Interviewer: The target is DNA topoisomerase 4 subunit A from Pseudomonadota, possibly a single domain of it: MLASDRGYGFVTRFENLLGSKKAGKQVMNIEDDAHVLDPALVEDSARDRIVVATNSGHLLMFSVAELPELDNGGKGNKLIEIPKAKLGAGERVAGIAVVSEGKGEVNLFAGQRKLVLKWADLVEYGGNRATRGSLLPRGFQRVDRIEASA

The starting design is a 67-residue minibinder: SRKSKGIYVNEKDFLKALRELKKLGYKITRKAITFAIAFLMYISDNGLSFSESNFLSFFKRIKHLLQ

The predicted pose of the binder on its target:
Amino acid sequence: MLASDRGYGFVTRFENLLGSKKAGKQVMNIEDDAHVLDPALVEDSARDRIVVATNSGHLLMFSVAELPELDNGGKGNKLIEIPKAKLGAGERVAGIAVVSEGKGEVNLFAGQRKLVLKWADLVEYGGNRATRGSLLPRGFQRVDRIEASA
Amino acid sequence: SRKSKGIYVNEKDFLKALRELKKLGYKITRKAITFAIAFLMYISDNGLSFSESNFLSFFKRIKHLLQ
Repeated sequence: MLASDRGYGFVTRFENLLGSKKAGKQVMNIEDDAHVLDPALVEDSARDRIVVATNSGHLLMFSVAELPELDNGGKGNKLIEIPKAKLGAGERVAGIAVVSEGKGEVNLFAGQRKLVLKWADLVEYGGNRATRGSLLPRGFQRVDRIEASA
Repeated sequence: SRKSKGIYVNEKDFLKALRELKKLGYKITRKAITFAIAFLMYISDNGLSFSESNFLSFFKRIKHLLQ
């Protein structure tokens, strides 16, 4: 799964990233002032969940099956809603993680602080793709990084 | 911004990234391939060249993808 910090992403097969062109293949198209996020490996597109966190502490979990599978790159679909005023103030997606249904865990980092969200916790952030997501607890309304831990 | 940019990955640099992972003792798994793609996208996004320094700096930051 590939995504940008403007909160757009898609699923693609690894084979589609290494086209035959000598100069390389365009694997994404993103806003000029956007940046790529660390990609996430999808093991089971039917059951896996994506967890998206913004740097302001909004977190959303939804089914990977809600994302398109693209062969030739592009912008993809909206992952999480960030209001225009918040984008202007610097809100961006801090990261994504892909986790297994029923047993997923995510680590979130804010400075020297770490928050572990287990599956039961993640369920409380479940929703539909492209919604705002819910605020994380006090102390994590600033997120630097997110990673799957299980 | 109203403008957009392309993120590019090429096979030569991909194979080079895999060789660097093998030097570090990693088997070429789906996770290793994901890491190699992550690095290539990172240097494309940031206008960086493929160097051992850039690779090792990136590796230290996101080696959790290999676990």

Where do they meet?

Designer: The binder's first strand pairs with the target strand from Lys25 to Ile30. Its second helix covers target Phe14, Leu17, Met28, Val36 and Pro39 and reaches target His35, while its third helix lies by target Asp38 and Glu147. Every structure and outcome here is computed, with nothing measured.

Interviewer: Should the binder variant Ile37Tyr + Asp45Val bind worse than the starting design?

Designer: Yes, it is predicted to be far worse. Binder Ile37 normally rests against target Phe14 and Leu17, and binder Asp45 hydrogen-bonds to target His35 and the Val36 backbone. The variant has no reliable modelled placement, so I cannot divide the blame. The starting design remains the parent sequence, the best so far and the base for new mutations.

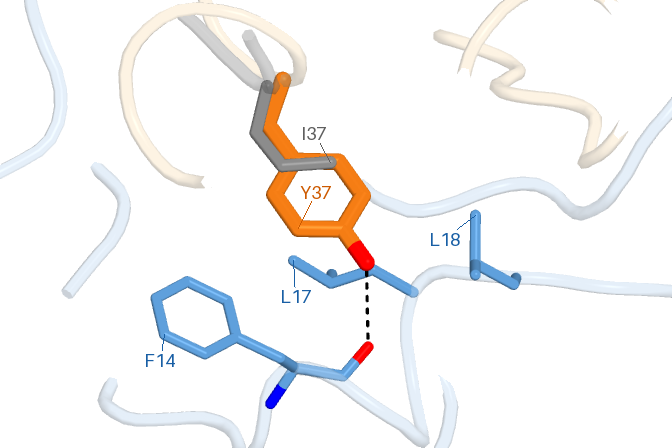
Binder Ile37Tyr, with the old side chain in gray, the new one in orange, and target Phe14, Leu17 and Leu18 in blue. Only one of the repeated predictions is pictured each time, with dashes for its possible hydrogen bonds; the text follows the consensus of the predictions, so the two can differ.

Interviewer: Judge Ser4Thr + Asn46Arg: does binding drop?

Designer: No, predicted binding climbs. On the binder's strand, Thr4 keeps serine's hydrogen bond to target Asn29 and adds contact with target Ile30. On its second helix, Arg46 lies against target His35, which asparagine only grazed. Either added contact could help, and both mutations enter the parent sequence.

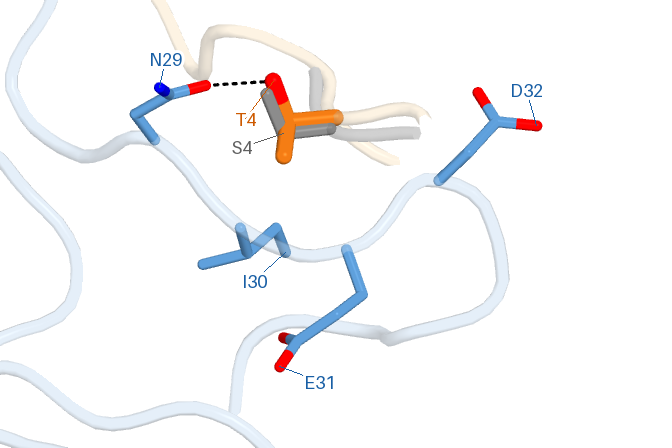
Binder Ser4Thr beside target Asn29, Ile30, Glu31 and Asp32.

Interviewer: How would binding shift if the binder took on Asp45Asn?

Designer: It is predicted to weaken sharply. Asparagine still bonds to the target backbone at Val36 and adds a bond at Ala34, but the hydrogen bond to target His35 disappears, as does binder Lys5's bond to target Ala34. Since the size hardly changes, I infer that aspartate's charge or its two accepting oxygens matter.

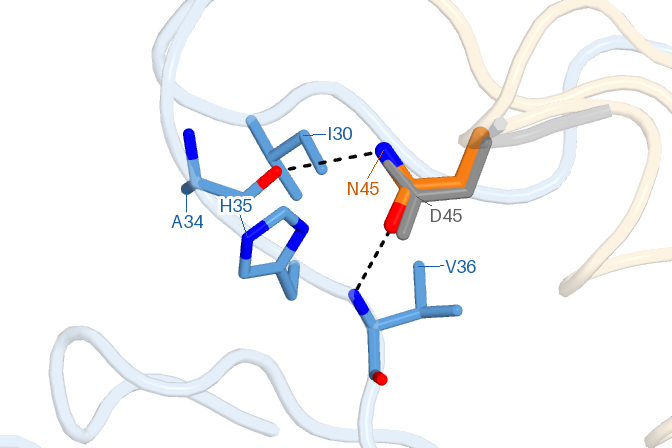
Binder Asp45Asn beside target Ala34, His35 and Val36.

Interviewer: Hypothetically, would Gly6Met + Phe58Leu make binding worse or better?

Designer: Neither, by prediction. Binder Met6 leans on target Gln26, which glycine only brushed, while Leu58 in the third helix gives up a faint contact with target Asp38. Elsewhere, binder Tyr42 gains a hydrogen bond, Tyr8 loses one and Met41 changes partners. These may cancel, and the parent sequence stays.

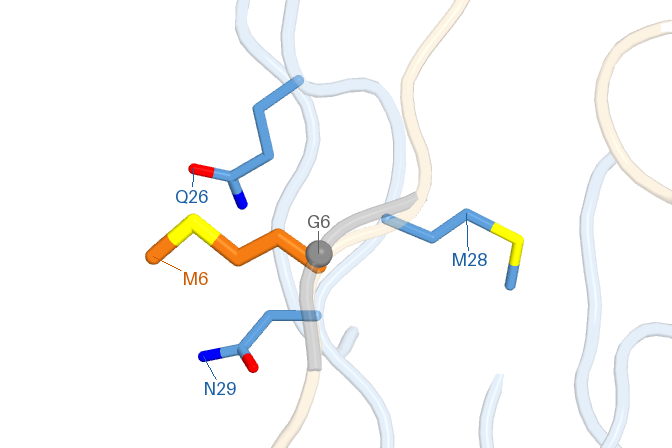
Binder Gly6Met beside target Gln26, Met28 and Asn29.

Interviewer: Should we consider Val9Ser + Asn10Gly a downgrade?

Designer: Yes, a predicted downgrade. Binder Ser9 keeps valine's contacts with target Lys25 and Val27 and adds hydrogen bonds to the target backbone at Leu17 and Gly19. Binder position 10 stays peripheral, and binder Ile7 loses target Val27. Perhaps the new bonds cannot repay a less hydrophobic strand and a more flexible loop.

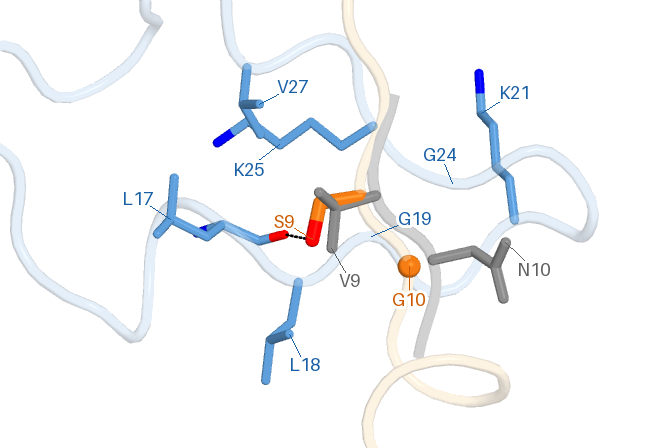
Binder Val9Ser + Asn10Gly beside target Leu17, Gly19, Lys25 and Val27.

Interviewer: Is Ile37Tyr + Asp45His expected to enhance or reduce affinity?

Designer: It is expected to reduce it greatly. No dependable complex emerges, so there are no new contacts to read. Tyrosine may crowd target Phe14 and Leu17, and histidine removes the carboxylate facing target His35, but the two effects cannot be separated.

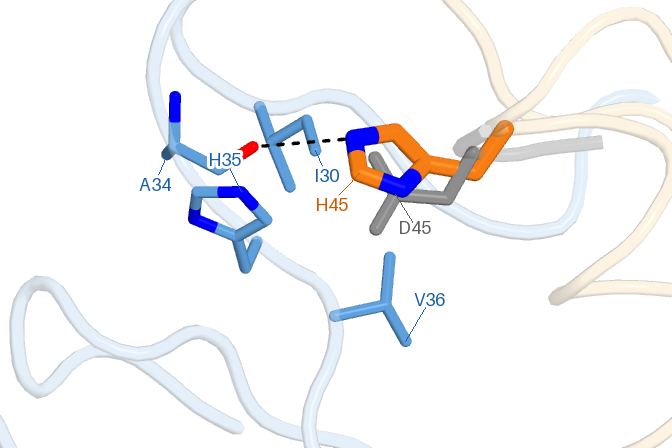
Binder Asp45His beside target Ala34, His35 and Val36.

Interviewer: Should Tyr8Asp + Ala38Arg bind worse than the parent sequence?

Designer: Yes, far worse in the prediction. Binder Tyr8 lies along target Lys25 and Gln26, hydrogen-bonding to the latter, whereas the short aspartate scarcely reaches them. Binder Arg38 keeps alanine's contact with target Pro39 and forms a salt bridge to target Asp38, but binder Ile62 and His64 lose their contacts. The bridge apparently cannot offset the combined losses.

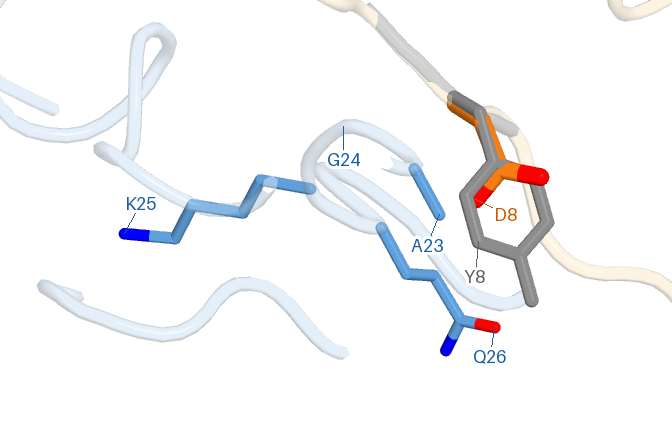
Binder Tyr8Asp beside target Lys25 and Gln26.

Interviewer: Judge Ile7Met + Ile37Phe: does binding drop?

Designer: Yes, computed binding drops steeply. Binder Met7 preserves the strand pairing but loses isoleucine's side-chain contact with target Val27. Binder Phe37 reaches target Leu18 as well as Phe14 and Leu17, yet the binder's own Phe14 parts from the target's Phe14. Both replacements are hydrophobic, which suggests that shape matters at one or both positions.

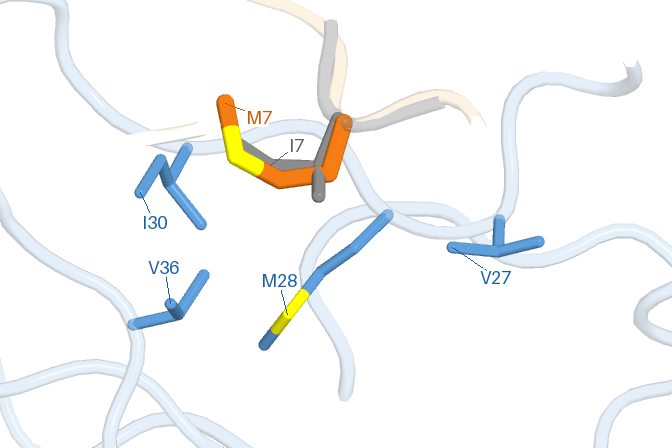
Binder Ile7Met beside target Val27, Met28, Ile30 and Val36.

Interviewer: How would binding shift with Lys3Leu?

Designer: It is predicted to stay about the same. This binder loop residue holds target Asp32 through a hydrogen bond between backbones, which leucine makes too. That probably explains the tolerance, and the parent sequence keeps lysine.

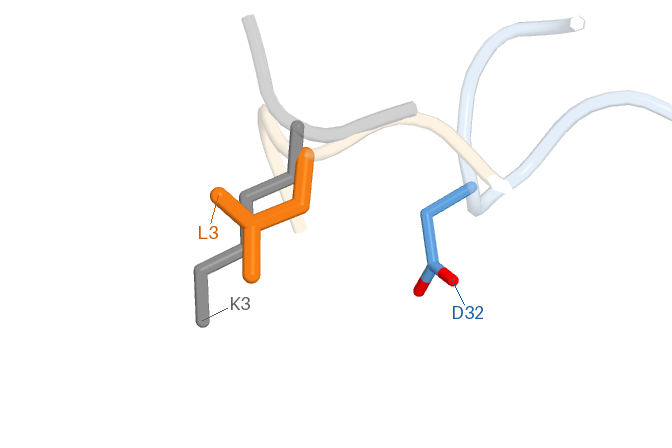
Binder Lys3Leu beside target Asp32.

Interviewer: Would Asp45Val alone make binding worse or better?

Designer: Much worse, according to the prediction. Valine's side chain cannot make aspartate's hydrogen bonds to target His35 and Val36, and it only skims target Ile30 and Val36. Binder Arg46 also loses target His35. Together with the asparagine result, this points to a specific need for the carboxylate.

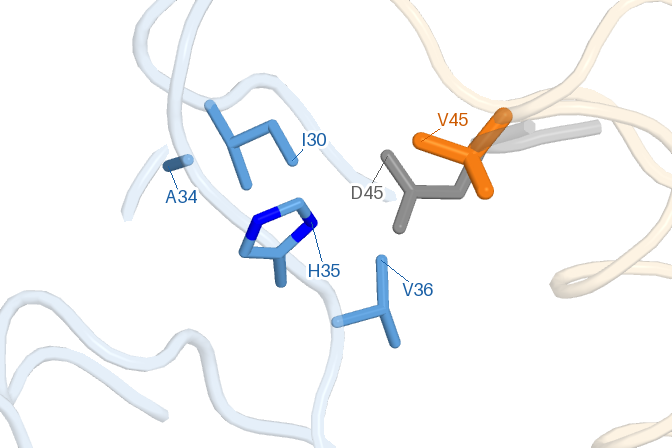
Binder Asp45Val beside target Ile30, His35 and Val36.

Interviewer: Is Lys5His + Met41Tyr a downgrade from the parent sequence?

Designer: Yes, a large predicted downgrade. Binder Lys5 normally bonds to the target backbone at Ile30, Asp32 and Ala34, while binder Met41 nestles among target Leu2, Val27, Met28 and Val36. Rings may fit poorly where these flexible chains sit, but without a trustworthy model of the complex that is conjecture.

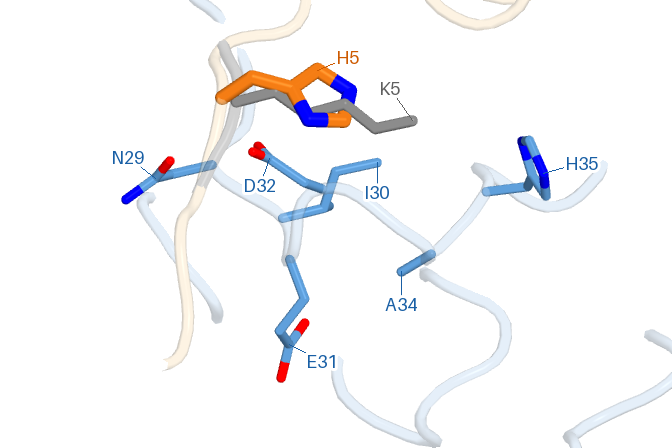
Binder Lys5His beside target Ile30, Asp32 and Ala34.

Interviewer: Is Thr4Asp + Met41Tyr expected to enhance or reduce affinity?

Designer: A large reduction is expected. Binder Asp4 still touches target Asn29 and Ile30 but loses the hydrogen bond to Asn29. Binder Tyr41 trades target Val27 for Pro39 and bonds to the target's Leu37 backbone, while binder Phe14 and Ile37 both lose target Phe14. The bulkier ring may shift the helix, although the aspartate could also contribute.

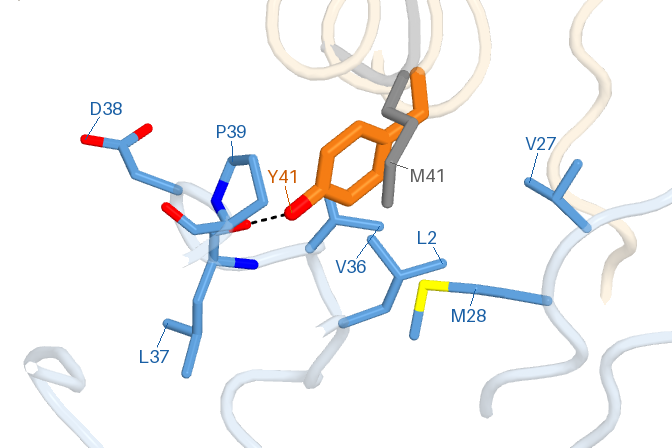
Binder Met41Tyr beside target Leu2, Met28, Val36, Leu37 and Pro39.

Interviewer: Should Lys5Leu + Asp45Glu bind worse than the parent sequence?

Designer: Yes, it is modelled as far worse. Binder Leu5 keeps the pairing with target Ile30 but lacks lysine's amino group and its bonds to target Asp32 and Ala34. Binder Glu45 reproduces aspartate's contacts, though binder Thr4 and Met41 lose some packing. The missing lysine bonds, the longer acid or both could be responsible.

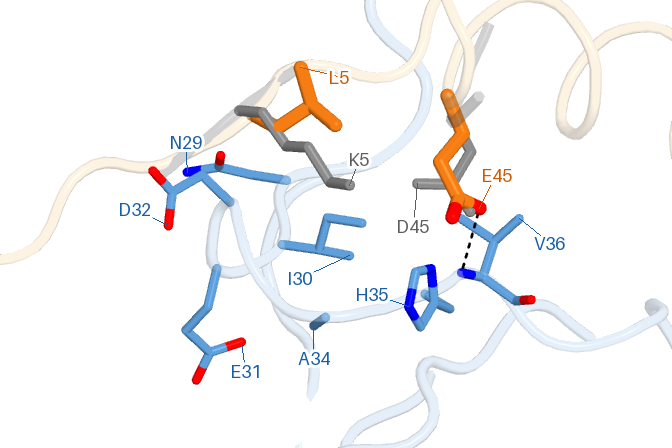
Binder Lys5Leu + Asp45Glu beside target Ile30, Asp32, Ala34, His35 and Val36.

Interviewer: Judge Ile62Lys: does binding drop?

Designer: No, predicted binding climbs. Ile62, on the binder's third helix, sets a nonpolar side chain against the charged target Asp38. Lysine keeps that contact and adds a salt bridge, the likely source of the gain. Binder His64 also meets target Arg145, and binder Leu65 meets target Asp38. Lys62 joins the parent sequence.

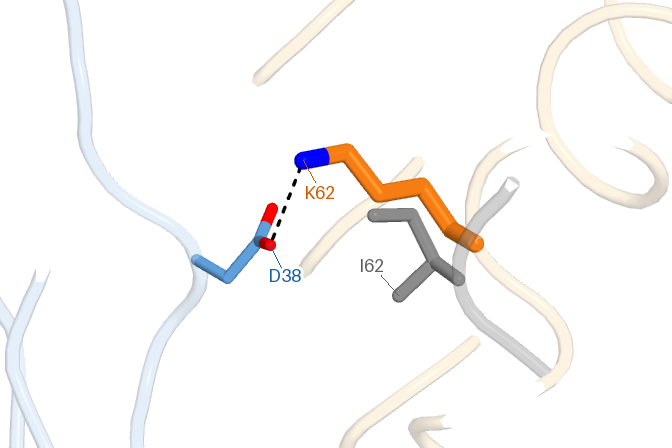
Binder Ile62Lys beside target Asp38.

Interviewer: How would binding shift if the binder took on Lys22Arg?

Designer: No real shift is predicted. Neither side chain makes lasting contact with the target from this spot on the first helix, and the charge is conserved. The mutation is not carried forward.

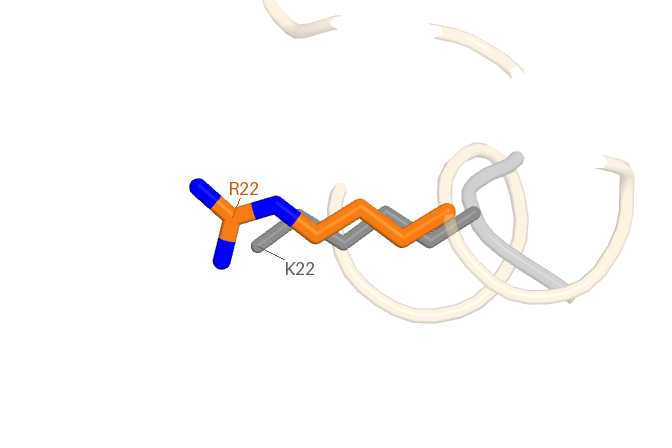
Binder Lys22Arg, with no target residue near enough to draw.

Interviewer: Would Asn10Ser + Arg46Lys make binding worse or better?

Designer: Neither, as computed. Binder Ser10, like asparagine, only brushes the target loop around Lys22 and Gly24. Binder Lys46 has much less contact with target His35 than arginine does, hinting that this contact is dispensable. The parent sequence is unchanged.

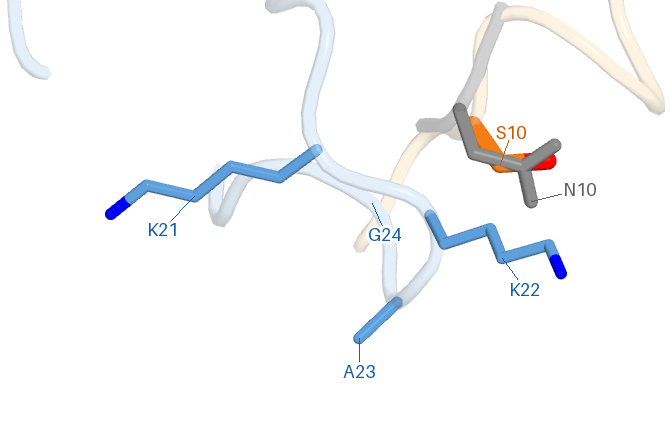
Binder Asn10Ser beside target Lys22, Ala23 and Gly24.

Interviewer: Should Gly6Pro + Tyr42His count as a downgrade?

Designer: No, the prediction is essentially a lateral move. Binder Pro6 gains contact with target Gln26, and binder His42 stays as marginal to target Val36 as tyrosine. Binder Arg46 gains a hydrogen bond to target His35, while binder Lys5 and Tyr8 lose theirs to target Asp32 and Gln26 respectively. The trade seems even, and neither mutation is kept.

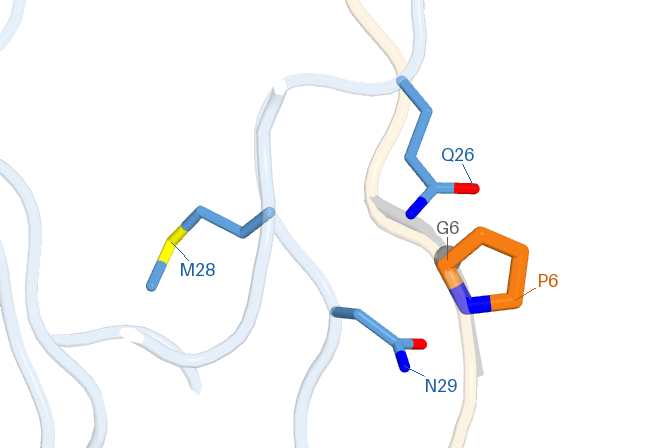
Binder Gly6Pro beside target Gln26, Met28 and Asn29.

Interviewer: Is Arg30Asn + Lys62Asn expected to enhance or reduce affinity?

Designer: It is expected to reduce it. Binder Asn30 still touches target Leu41 but loses arginine's salt bridge to target Glu43. Binder Asn62 loses the bridge to target Asp38 and hardly reaches it. Short, neutral side chains seem a poorer match for these acids, though each mutation's share is unknown.

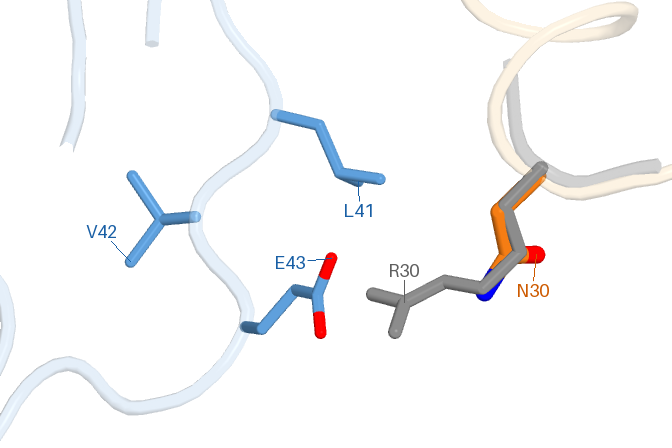
Binder Arg30Asn beside target Leu41, Val42 and Glu43.

Interviewer: Should Lys5Arg + Arg46Gln bind worse than the parent sequence?

Designer: No, it is predicted to bind about the same. Binder Arg5 retains lysine's bonds to target Ile30, Asp32 and Ala34 and adds one from its backbone to target Asn29, so another long, positive donor appears to serve. Binder Gln46 only grazes target His35, again with no evident net cost. The parent sequence stands.

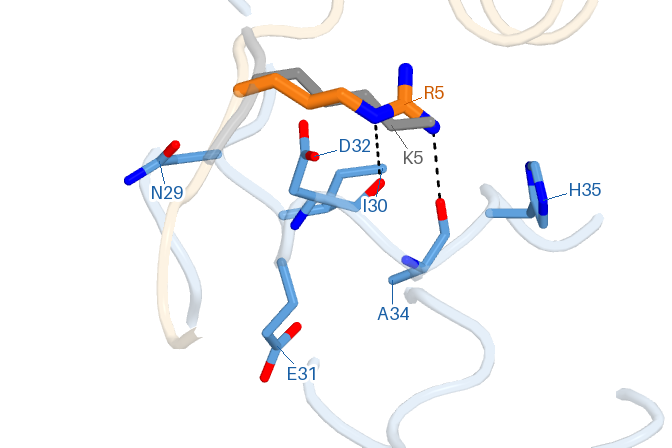
Binder Lys5Arg beside target Asn29, Ile30, Asp32 and Ala34.

Interviewer: Which design comes out best overall?

Designer: The one carrying Ser4Thr + Asn46Arg + Ile62Lys, which has a confidently modelled interface and is predicted to bind far better than the start. Its sequence is: SRKTKGIYVNEKDFLKALRELKKLGYKITRKAITFAIAFLMYISDRGLSFSESNFLSFFKRKKHLLQ

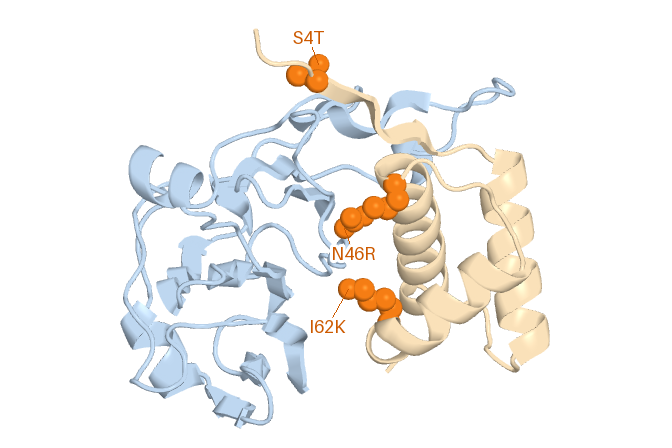
The whole final complex, with the target in pale blue, the binder in pale orange and the side chains that differ from the start as orange spheres.

Interviewer: What does this target want from a binder?

Designer: The predictions favor a strand paired with target Lys25 to Ile30, carrying threonine at binder position 4, lysine or arginine at 5, and Ile7, Tyr8 and Val9. Beside it, binder Phe14, Ile37 and Met41 cover the target's hydrophobic surface. Support for these choices comes from contacts and paired mutations, so each is tentative.

The clearest preferences are aspartate at binder position 45, facing target His35 and the Val36 backbone, and lysine at binder position 62, facing target Asp38. Binder Arg30 offers a similar charge match to target Glu43. Binder positions 3, 6, 10, 22, 42, 46 and 58 appear more forgiving.

On the binder, the predictions argue against replacing Asp45 and, less certainly, against aromatic rings at 37 or 41, small polar residues at 8 or 9, and removing the positive charges at 5, 30 and 62.